# Side-chain requirements of a minibinder against ribosomal protein bS6

The binder covers a face of the β-sheet of bS6, a protein of the bacterial small ribosomal subunit, together with an adjoining loop. The surface mixes aliphatic, aromatic and charged side chains. All structures and binding outcomes here are computed predictions, and none has been measured.

Target sequence: MKTGRRVYMKAYETVFITDPDIPEEDLDKITERLTGIVDNFNGKIIGVTKWGKKKLAYRIKKRTKGYYFVLNYLGNRDLTTELERVLKLDDRIIKYLTLKADEDAELDSGEEKGPEQEEKTEDMDTQNEDIKGE

Starting binder, 82 residues: EEEEEEEERDDDDDADTKLELLLILLLNRYKRLVKKMKRNPSAEARAKYEKFMKKIEAMMKALRKNDPKIAEFFEEMLRAAQ

This is the structural model for those sequences.
Amino acid sequence: MKTGRRVYMKAYETVFITDPDIPEEDLDKITERLTGIVDNFNGKIIGVTKWGKKKLAYRIKKRTKGYYFVLNYLGNRDLTTELERVLKLDDRIIKYLTLKADEDAELDSGEEKGPEQEEKTEDMDTQNEDIKGE
Amino acid sequence: EEEEEEEERDDDDDADTKLELLLILLLNRYKRLVKKMKRNPSAEARAKYEKFMKKIEAMMKALRKNDPKIAEFFEEMLRAAQ
């Protein structure tokens, strides 16, 4: 069944933290799974922002670091419920939170912001192994 | 108003870790605001940016006083957002 745009979609933001020891390949699979869910629920991806591996302010389940991601999308409550269900069941997801983007629900969200959010951050690509290596 | 149906599911220091995630969402909005201002500069966009920056500065000051761990985290993430 092919549906056009839904009237009354709302803007949402979901932030989640992944295991710091997860391979990059698995990070990509997680983000692809989540964006696929948005598509399956006839939502619209606005962007995926990779914040990189960062130290946690407080330990979560004995971890001191994690990868932070923010997913911006349009959808409804059924979509947000399914996304959180998937995040909850995935052991590699340390924590997550979803908020409605009420104040800016209609900013540029109806149109693609150029190509998908490219990884322009150096935190995820080639980290300085001088700092982490030895 | 609006019907907020969010359910808190985590048990481990949920308030503190929820604050971390809220701060990341705040900074993500900052990045989007800066990007929008660069694409379409205007007096309105600049005023919005300056108002938002004042809010960030006030929050940082309060965090440094009340919770140094969160303040350190926020400062690191703010640097990453710029």
């Amino acid at each position: 069944m092919k549906t056009g745009r839904r009237v009354y979609m709302k803007a949402y933001e979901t932030v989640f933290i992944t295991d710091p020891d997860i391979p990059e390949e698995d990070l990509d699979k997680i983000t692809e799974r989540l964006t696929g869910i948005v598509d399956n629920f006839n939502g619209k991806i606005i962007g995926v922002t990779k914040w990189g591996k960062k130290k946690l302010a407080y330990r979560i389940k004995k971890r001191t670091k994690g990868y932070y991601f923010v997913l911006n999308y349009l959808g409804n409550r059924d979509l947000t419920t399914e996304l959180e269900r998937v995040l909850k069941l995935d052991d590699r997801i340390i924590k997550y939170l979803t908020l409605k983007a009420d104040e800016d629900a209609e900013l540029d969200s109806g149109e693609e912001k150029g190509p998908e959010q490219e990884e322009k951050t150096e935190d995820m690509d080639t980290q300085n192994e001088d700092i982490k290596g030895e | 108003e609006e019907e907020e149906e969010e359910e808190e599911r985590d048990d481990d220091d949920d308030a503190d870790t929820k604050l971390e995630l809220l701060l990341i969402l705040l900074l993500n909005r900052y990045k989007r605001l800066v990007k929008k201002m660069k694409r379409n500069p205007s007096a309105e966009a600049r005023a919005k940016y300056e108002k938002f920056m004042k809010k960030i500065e006030a929050m940082m000051k309060a965090l440094r006083k009340n919770d140094p761990k969160i303040a350190e985290f926020f400062e690191e993430m703010l640097r990453a957002a710029q």

Binder helix 1 lies across the sheet, over target V15, V70 and L97, while helix 3 reaches target W51 and loop residues A57 and Y58. Each round mutates the template, meaning the best design so far, and is judged against it.

## 1. D10F and L27M

The predicted interface after D10F and L27M is less stable. Loop residue D10 only grazes target K95, and phenylalanine finds no lasting partner. In helix 1, methionine rests on target W51 as leucine did, but the binder shifts and its A81 leaves that ring. The template stands.

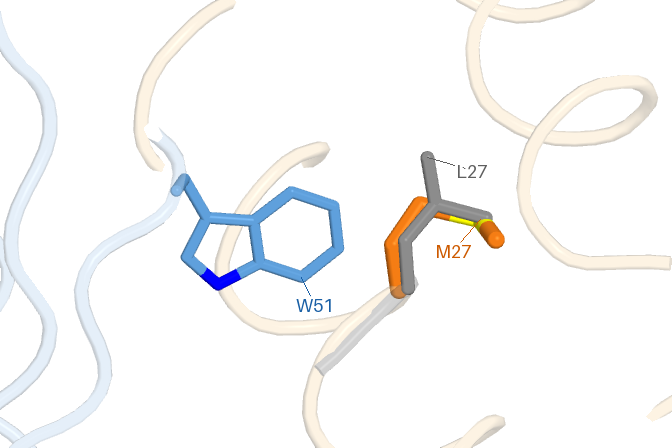
L27M beside target W51, with the old side chain gray, the new one orange and target residues blue. Dashes in these pictures mark polar contacts in a single prediction; the discussion ignores those that don't recur across predictions.

## 2. E20L, L21Q and R29K

Together, E20L, L21Q and R29K in helix 1 strongly disfavor predicted binding, and no reliable placement emerges. In the template, E20 hydrogen-bonds to the target backbone at A57 and Y58, L21 sits among target V15, I17, K95, Y96 and L97, and R29 pairs with target E13. Exchanging polar and nonpolar character at 20 and 21 plausibly mismatches both sites, though the effects cannot be separated.

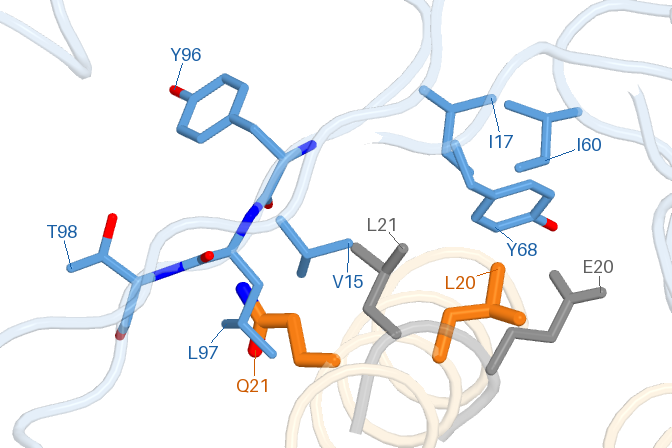
L21Q and E20L laid onto the earlier pose, near target V15, I17, Y68 and L97.

## 3. K69R and M77H

Predicted affinity for the K69R, M77H variant goes down. In helix 3, position 69 trades packing on target Y58 for a glancing approach to A57. Methionine 77 spans target W51 and K54, whereas histidine keeps only K54. The binder shifts and its A81 also loses W51, so poorer coverage of the tryptophan may contribute.

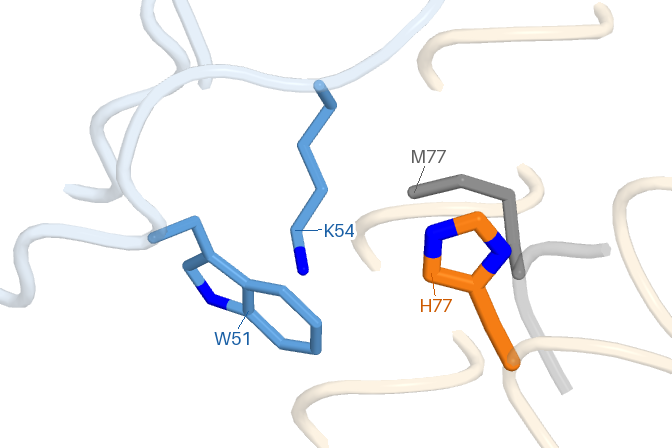
M77H with target W51 and K54.

## 4. E20D

The model suggests that E20D leaves affinity about where it was. The shorter acid gives up the backbone hydrogen bonds to target A57 and Y58 and, in a shifted pose, gains a hydrogen bond to target Y68 and a salt bridge to K95. One polar network apparently compensates for the other, and the template keeps E20.

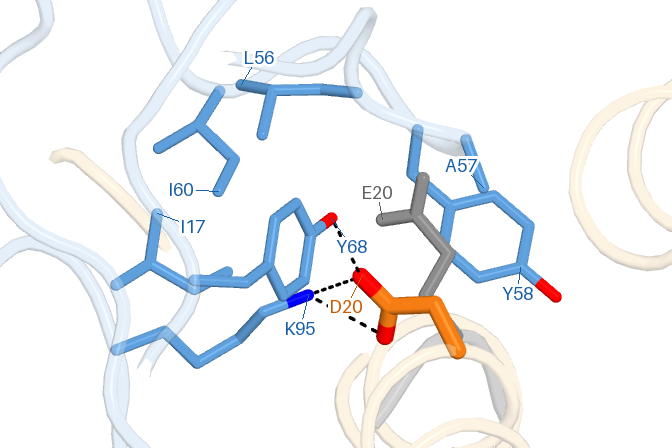
E20D among target A57, Y58, Y68 and K95.

## 5. L27I, K69A and F73M

With L27I, K69A and F73M, computed affinity decreases and the binder's position becomes uncertain. In the template, L27 meets target W51, K69 meets Y58, and F73 meets A57 and Y68. Each mutation alters a contact with an aromatic ring, and any of them could be responsible.

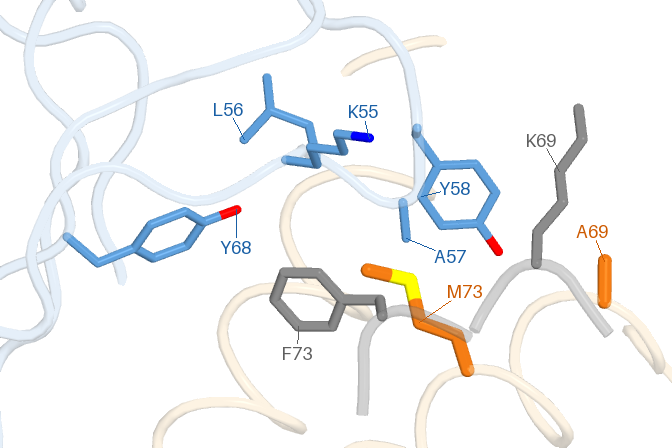
F73M and K69A near target A57, Y58 and Y68.

## 6. L21A

The modelled interface after L21A is far less stable, with no dependable pose. A methyl group cannot fill the space that leucine occupies between target V15, I17, Y96 and L97. Because this mutation stands alone, it marks L21 as a probable hydrophobic anchor.

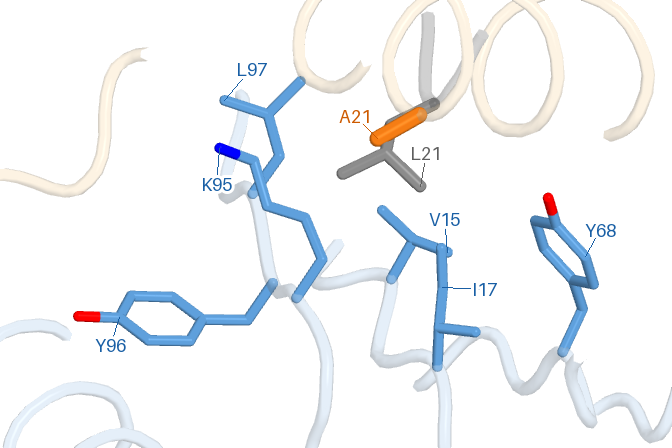
L21A facing target V15, I17, Y96 and L97.

## 7. L21F, L25A and R32N

L21F, L25A and R32N in helix 1 disfavor predicted binding. Phenylalanine retains the partners of L21, but alanine hardly reaches the patch of target E13, V15, V70 and L99 that L25 covers. Position 32 loses marginal contacts with target I46 and N72. The binder shifts, perhaps because bulk is added at one turn and removed at the next. The starting design remains the template.

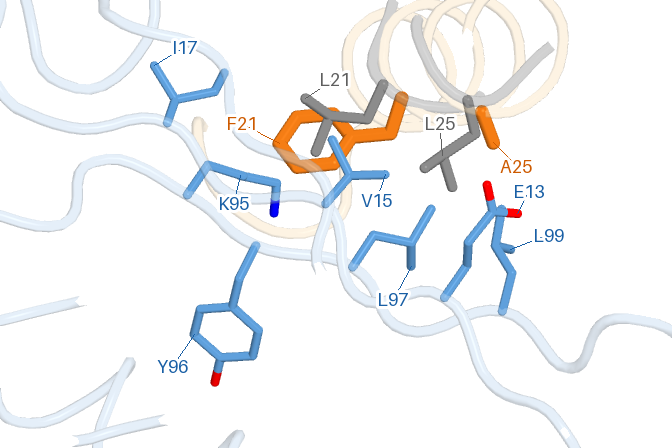
L21F and L25A near target V15, L97 and L99, with the old binder laid onto the new pose.

## 8. E20Q

Predicted affinity for the E20Q variant goes up, and it becomes the template. Glutamine keeps the same packing on target A57 and the same backbone hydrogen bonds to A57 and Y58, so the contacts do not explain the gain. Possibly a neutral amide, which can both donate and accept hydrogen bonds, is cheaper to bury than a carboxylate.

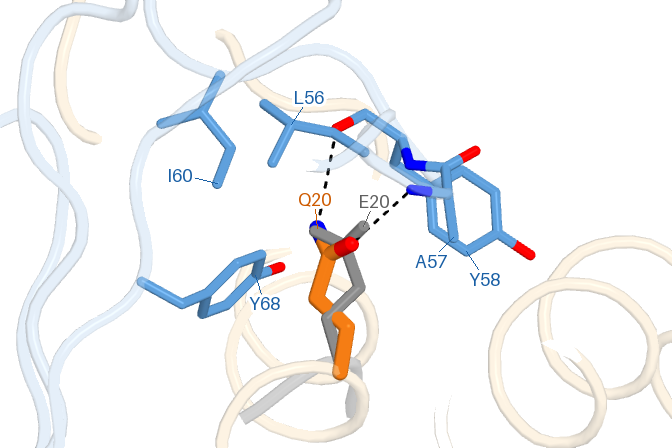
E20Q beside target L56, A57 and Y58.

## 9. M60R and K69R

The model suggests that M60R with K69R leaves affinity higher than before, and both are carried forward. Position 60, in helix 2, has no persistent target contact with either side chain. R69 again leaves target Y58 and merely brushes A57. The contacts offer no clear explanation, although the result makes M77H the likelier liability in round 3.

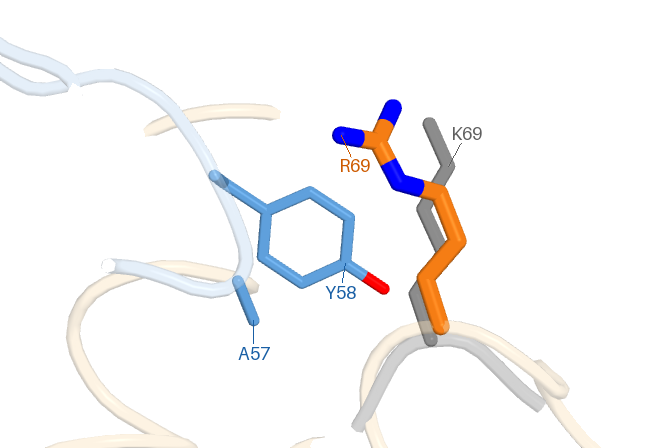
K69R near target A57 and Y58.

## 10. T17S, R29M and A81S

With T17S, R29M and A81S, computed affinity decreases sharply. Serine 17 keeps target K95 but loses I60. Methionine 29 forfeits arginine's salt bridge to target E13 and its hydrogen bond to the K100 backbone. Serine 81 still meets target W51, now placing a hydroxyl near the ring. The lost charge pair is a plausible cause, but is not isolated.

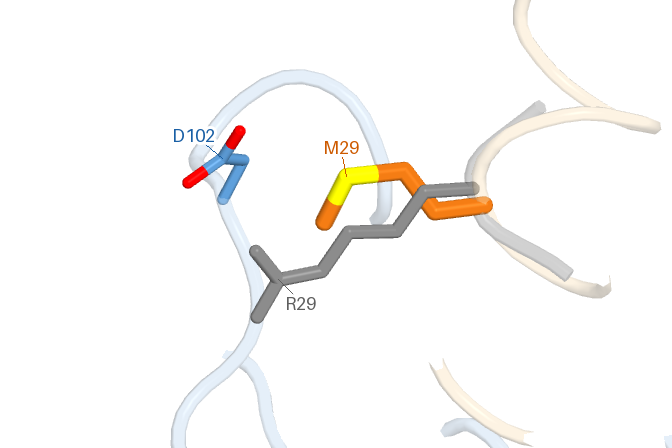
R29M near target D102, with the old binder laid onto the new pose.

## 11. K61A and L78Y

The predicted interface after K61A and L78Y is about as stable as before. Neither position, in helices 2 and 3 respectively, holds a target contact before or after mutation. The pose shifts and binder K31 reaches target W51, but the template is retained.

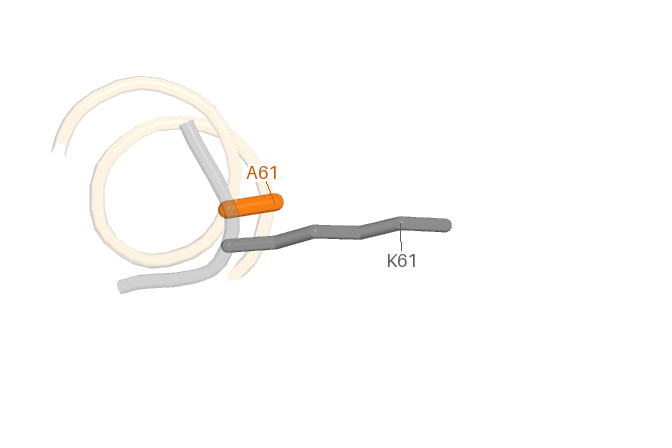
K61A, with no target residue close enough to be drawn.

## 12. D16K, T17I and L78Y

D16K, T17I and L78Y favor predicted binding, and all enter the template. Lysine 16 lies against target Y58, as aspartate did, and isoleucine 17 keeps threonine's partners, target I60 and K95. A cation may suit the aromatic ring, and a larger hydrocarbon may suit I60. Binder R69 also gains a hydrogen bond to the target A57 backbone. Y78 remains out of contact and accompanied no gain in round 11, which points toward the helix 1 pair.

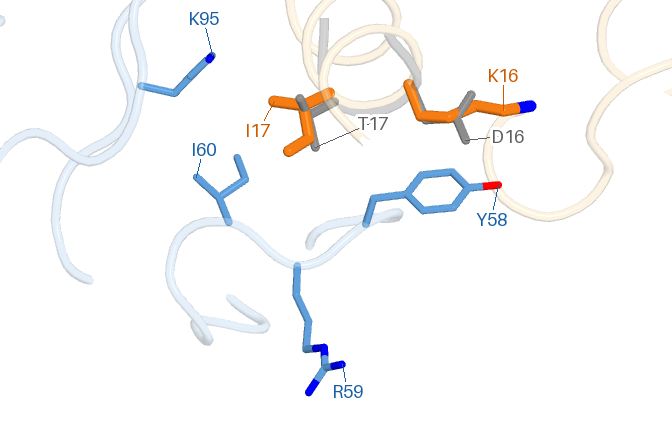
T17I and D16K near target Y58, I60 and K95.

## 13. R32L and K36A

Predicted affinity for the R32L, K36A variant stays about the same. Leucine loosens the contact of R32 with target N72, and alanine drops the faint contacts of K36 with target L107 and D108. This end of helix 1 appears to contribute little, and neither mutation is kept.

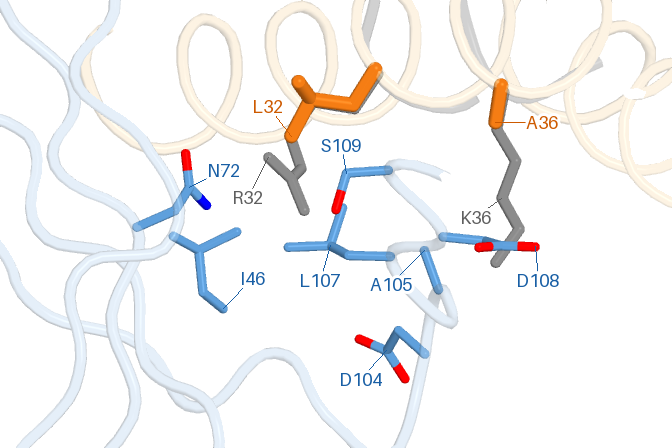
R32L and K36A near target N72, L107 and D108.

## 14. L21F, D67E and A81V

The model suggests that L21F, D67E and A81V leave affinity far lower than before. F21 again keeps leucine's partners, but binder I24 loses target V15 and binder N28 loses a hydrogen bond to W51, which may reflect crowding. In the binder loop, glutamate fails to reproduce the hydrogen bond from D67 to target Y58. Valine 81 stays on target W51. No single cause can be assigned.

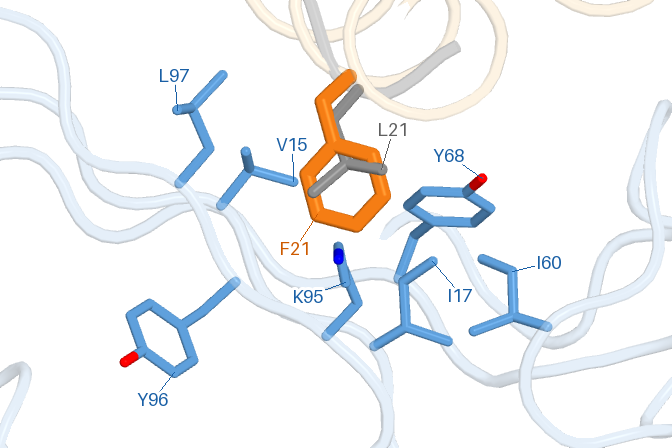
L21F among target V15, I17, Y96 and L97.

## 15. K16P, K36N and A81Q

With K16P, K36N and A81Q, computed affinity decreases steeply. P16 and Q81 still meet target Y58 and W51 respectively, while N36 loses lysine's weak contacts. The binder shifts, breaking its D14 salt bridge to target K95 and its R69 hydrogen bond to A57. Proline may distort helix 1, or glutamine may fit poorly against the tryptophan.

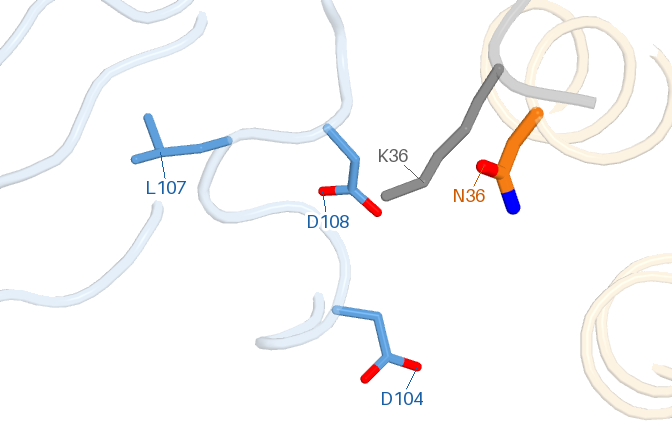
K36N near target D104, L107 and D108.

## 16. I24V and I70L

The predicted interface after I24V and I70L is more stable, and both are adopted. Valine keeps isoleucine's contacts with target V15, W51 and Y68 despite having one carbon fewer. In helix 3, leucine 70 retains target Y58 and releases A57. A subtly better fit is possible, but the contacts do not account for the improvement.

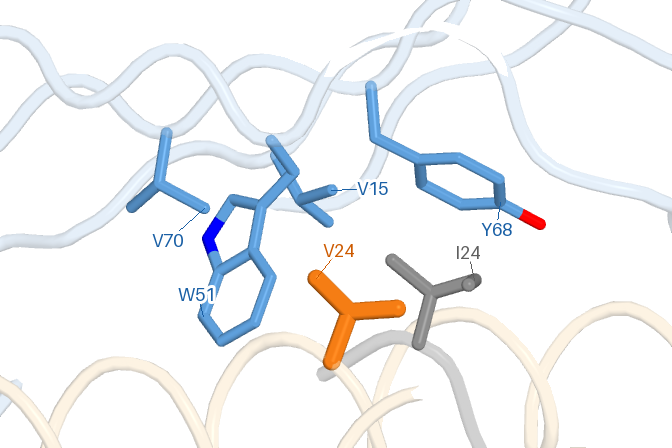
I24V among target V15, W51, Y68 and V70.

## The resulting design and the demands of the target

The round 16 variant is the best overall, with a confidently modelled interface and far better predicted binding than the start. It carries D16K, T17I, E20Q, I24V, M60R, K69R, I70L and L78Y.

Final binder: EEEEEEEERDDDDDAKIKLQLLLVLLLNRYKRLVKKMKRNPSAEARAKYEKFMKKIEAMRKALRKNDPRLAEFFEEMYRAAQ

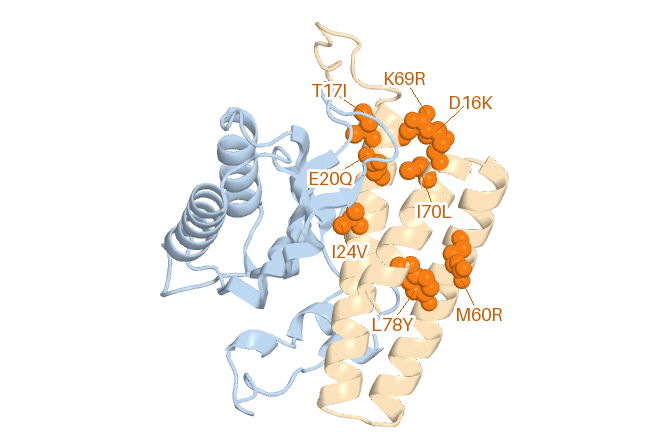
The final complex, with the target pale blue, the binder pale orange and side chains that differ from the start as orange spheres.

The predictions favor an aliphatic core on helix 1, with L21 and L25 over target V15, L97 and L99, V24 beside W51, and I17 against I60. At position 20 they prefer glutamine to either acid. The polar rim retains R29 opposite target E13, N28 bonded to W51 and N72, and D67 bonded to Y58. Binder K16 and L70 also cover target Y58, F73 covers Y68, and M77 and A81 cover W51. Positions 32, 36, 61 and 78 appear comparatively tolerant.

The clearest change to avoid is shrinking L21 to alanine. The predictions also caution against phenylalanine or glutamine at 21, alanine at 25, proline at 16, loss of R29, and replacement of D67, F73, M77 or A81, although each of these appears only in combination with other mutations.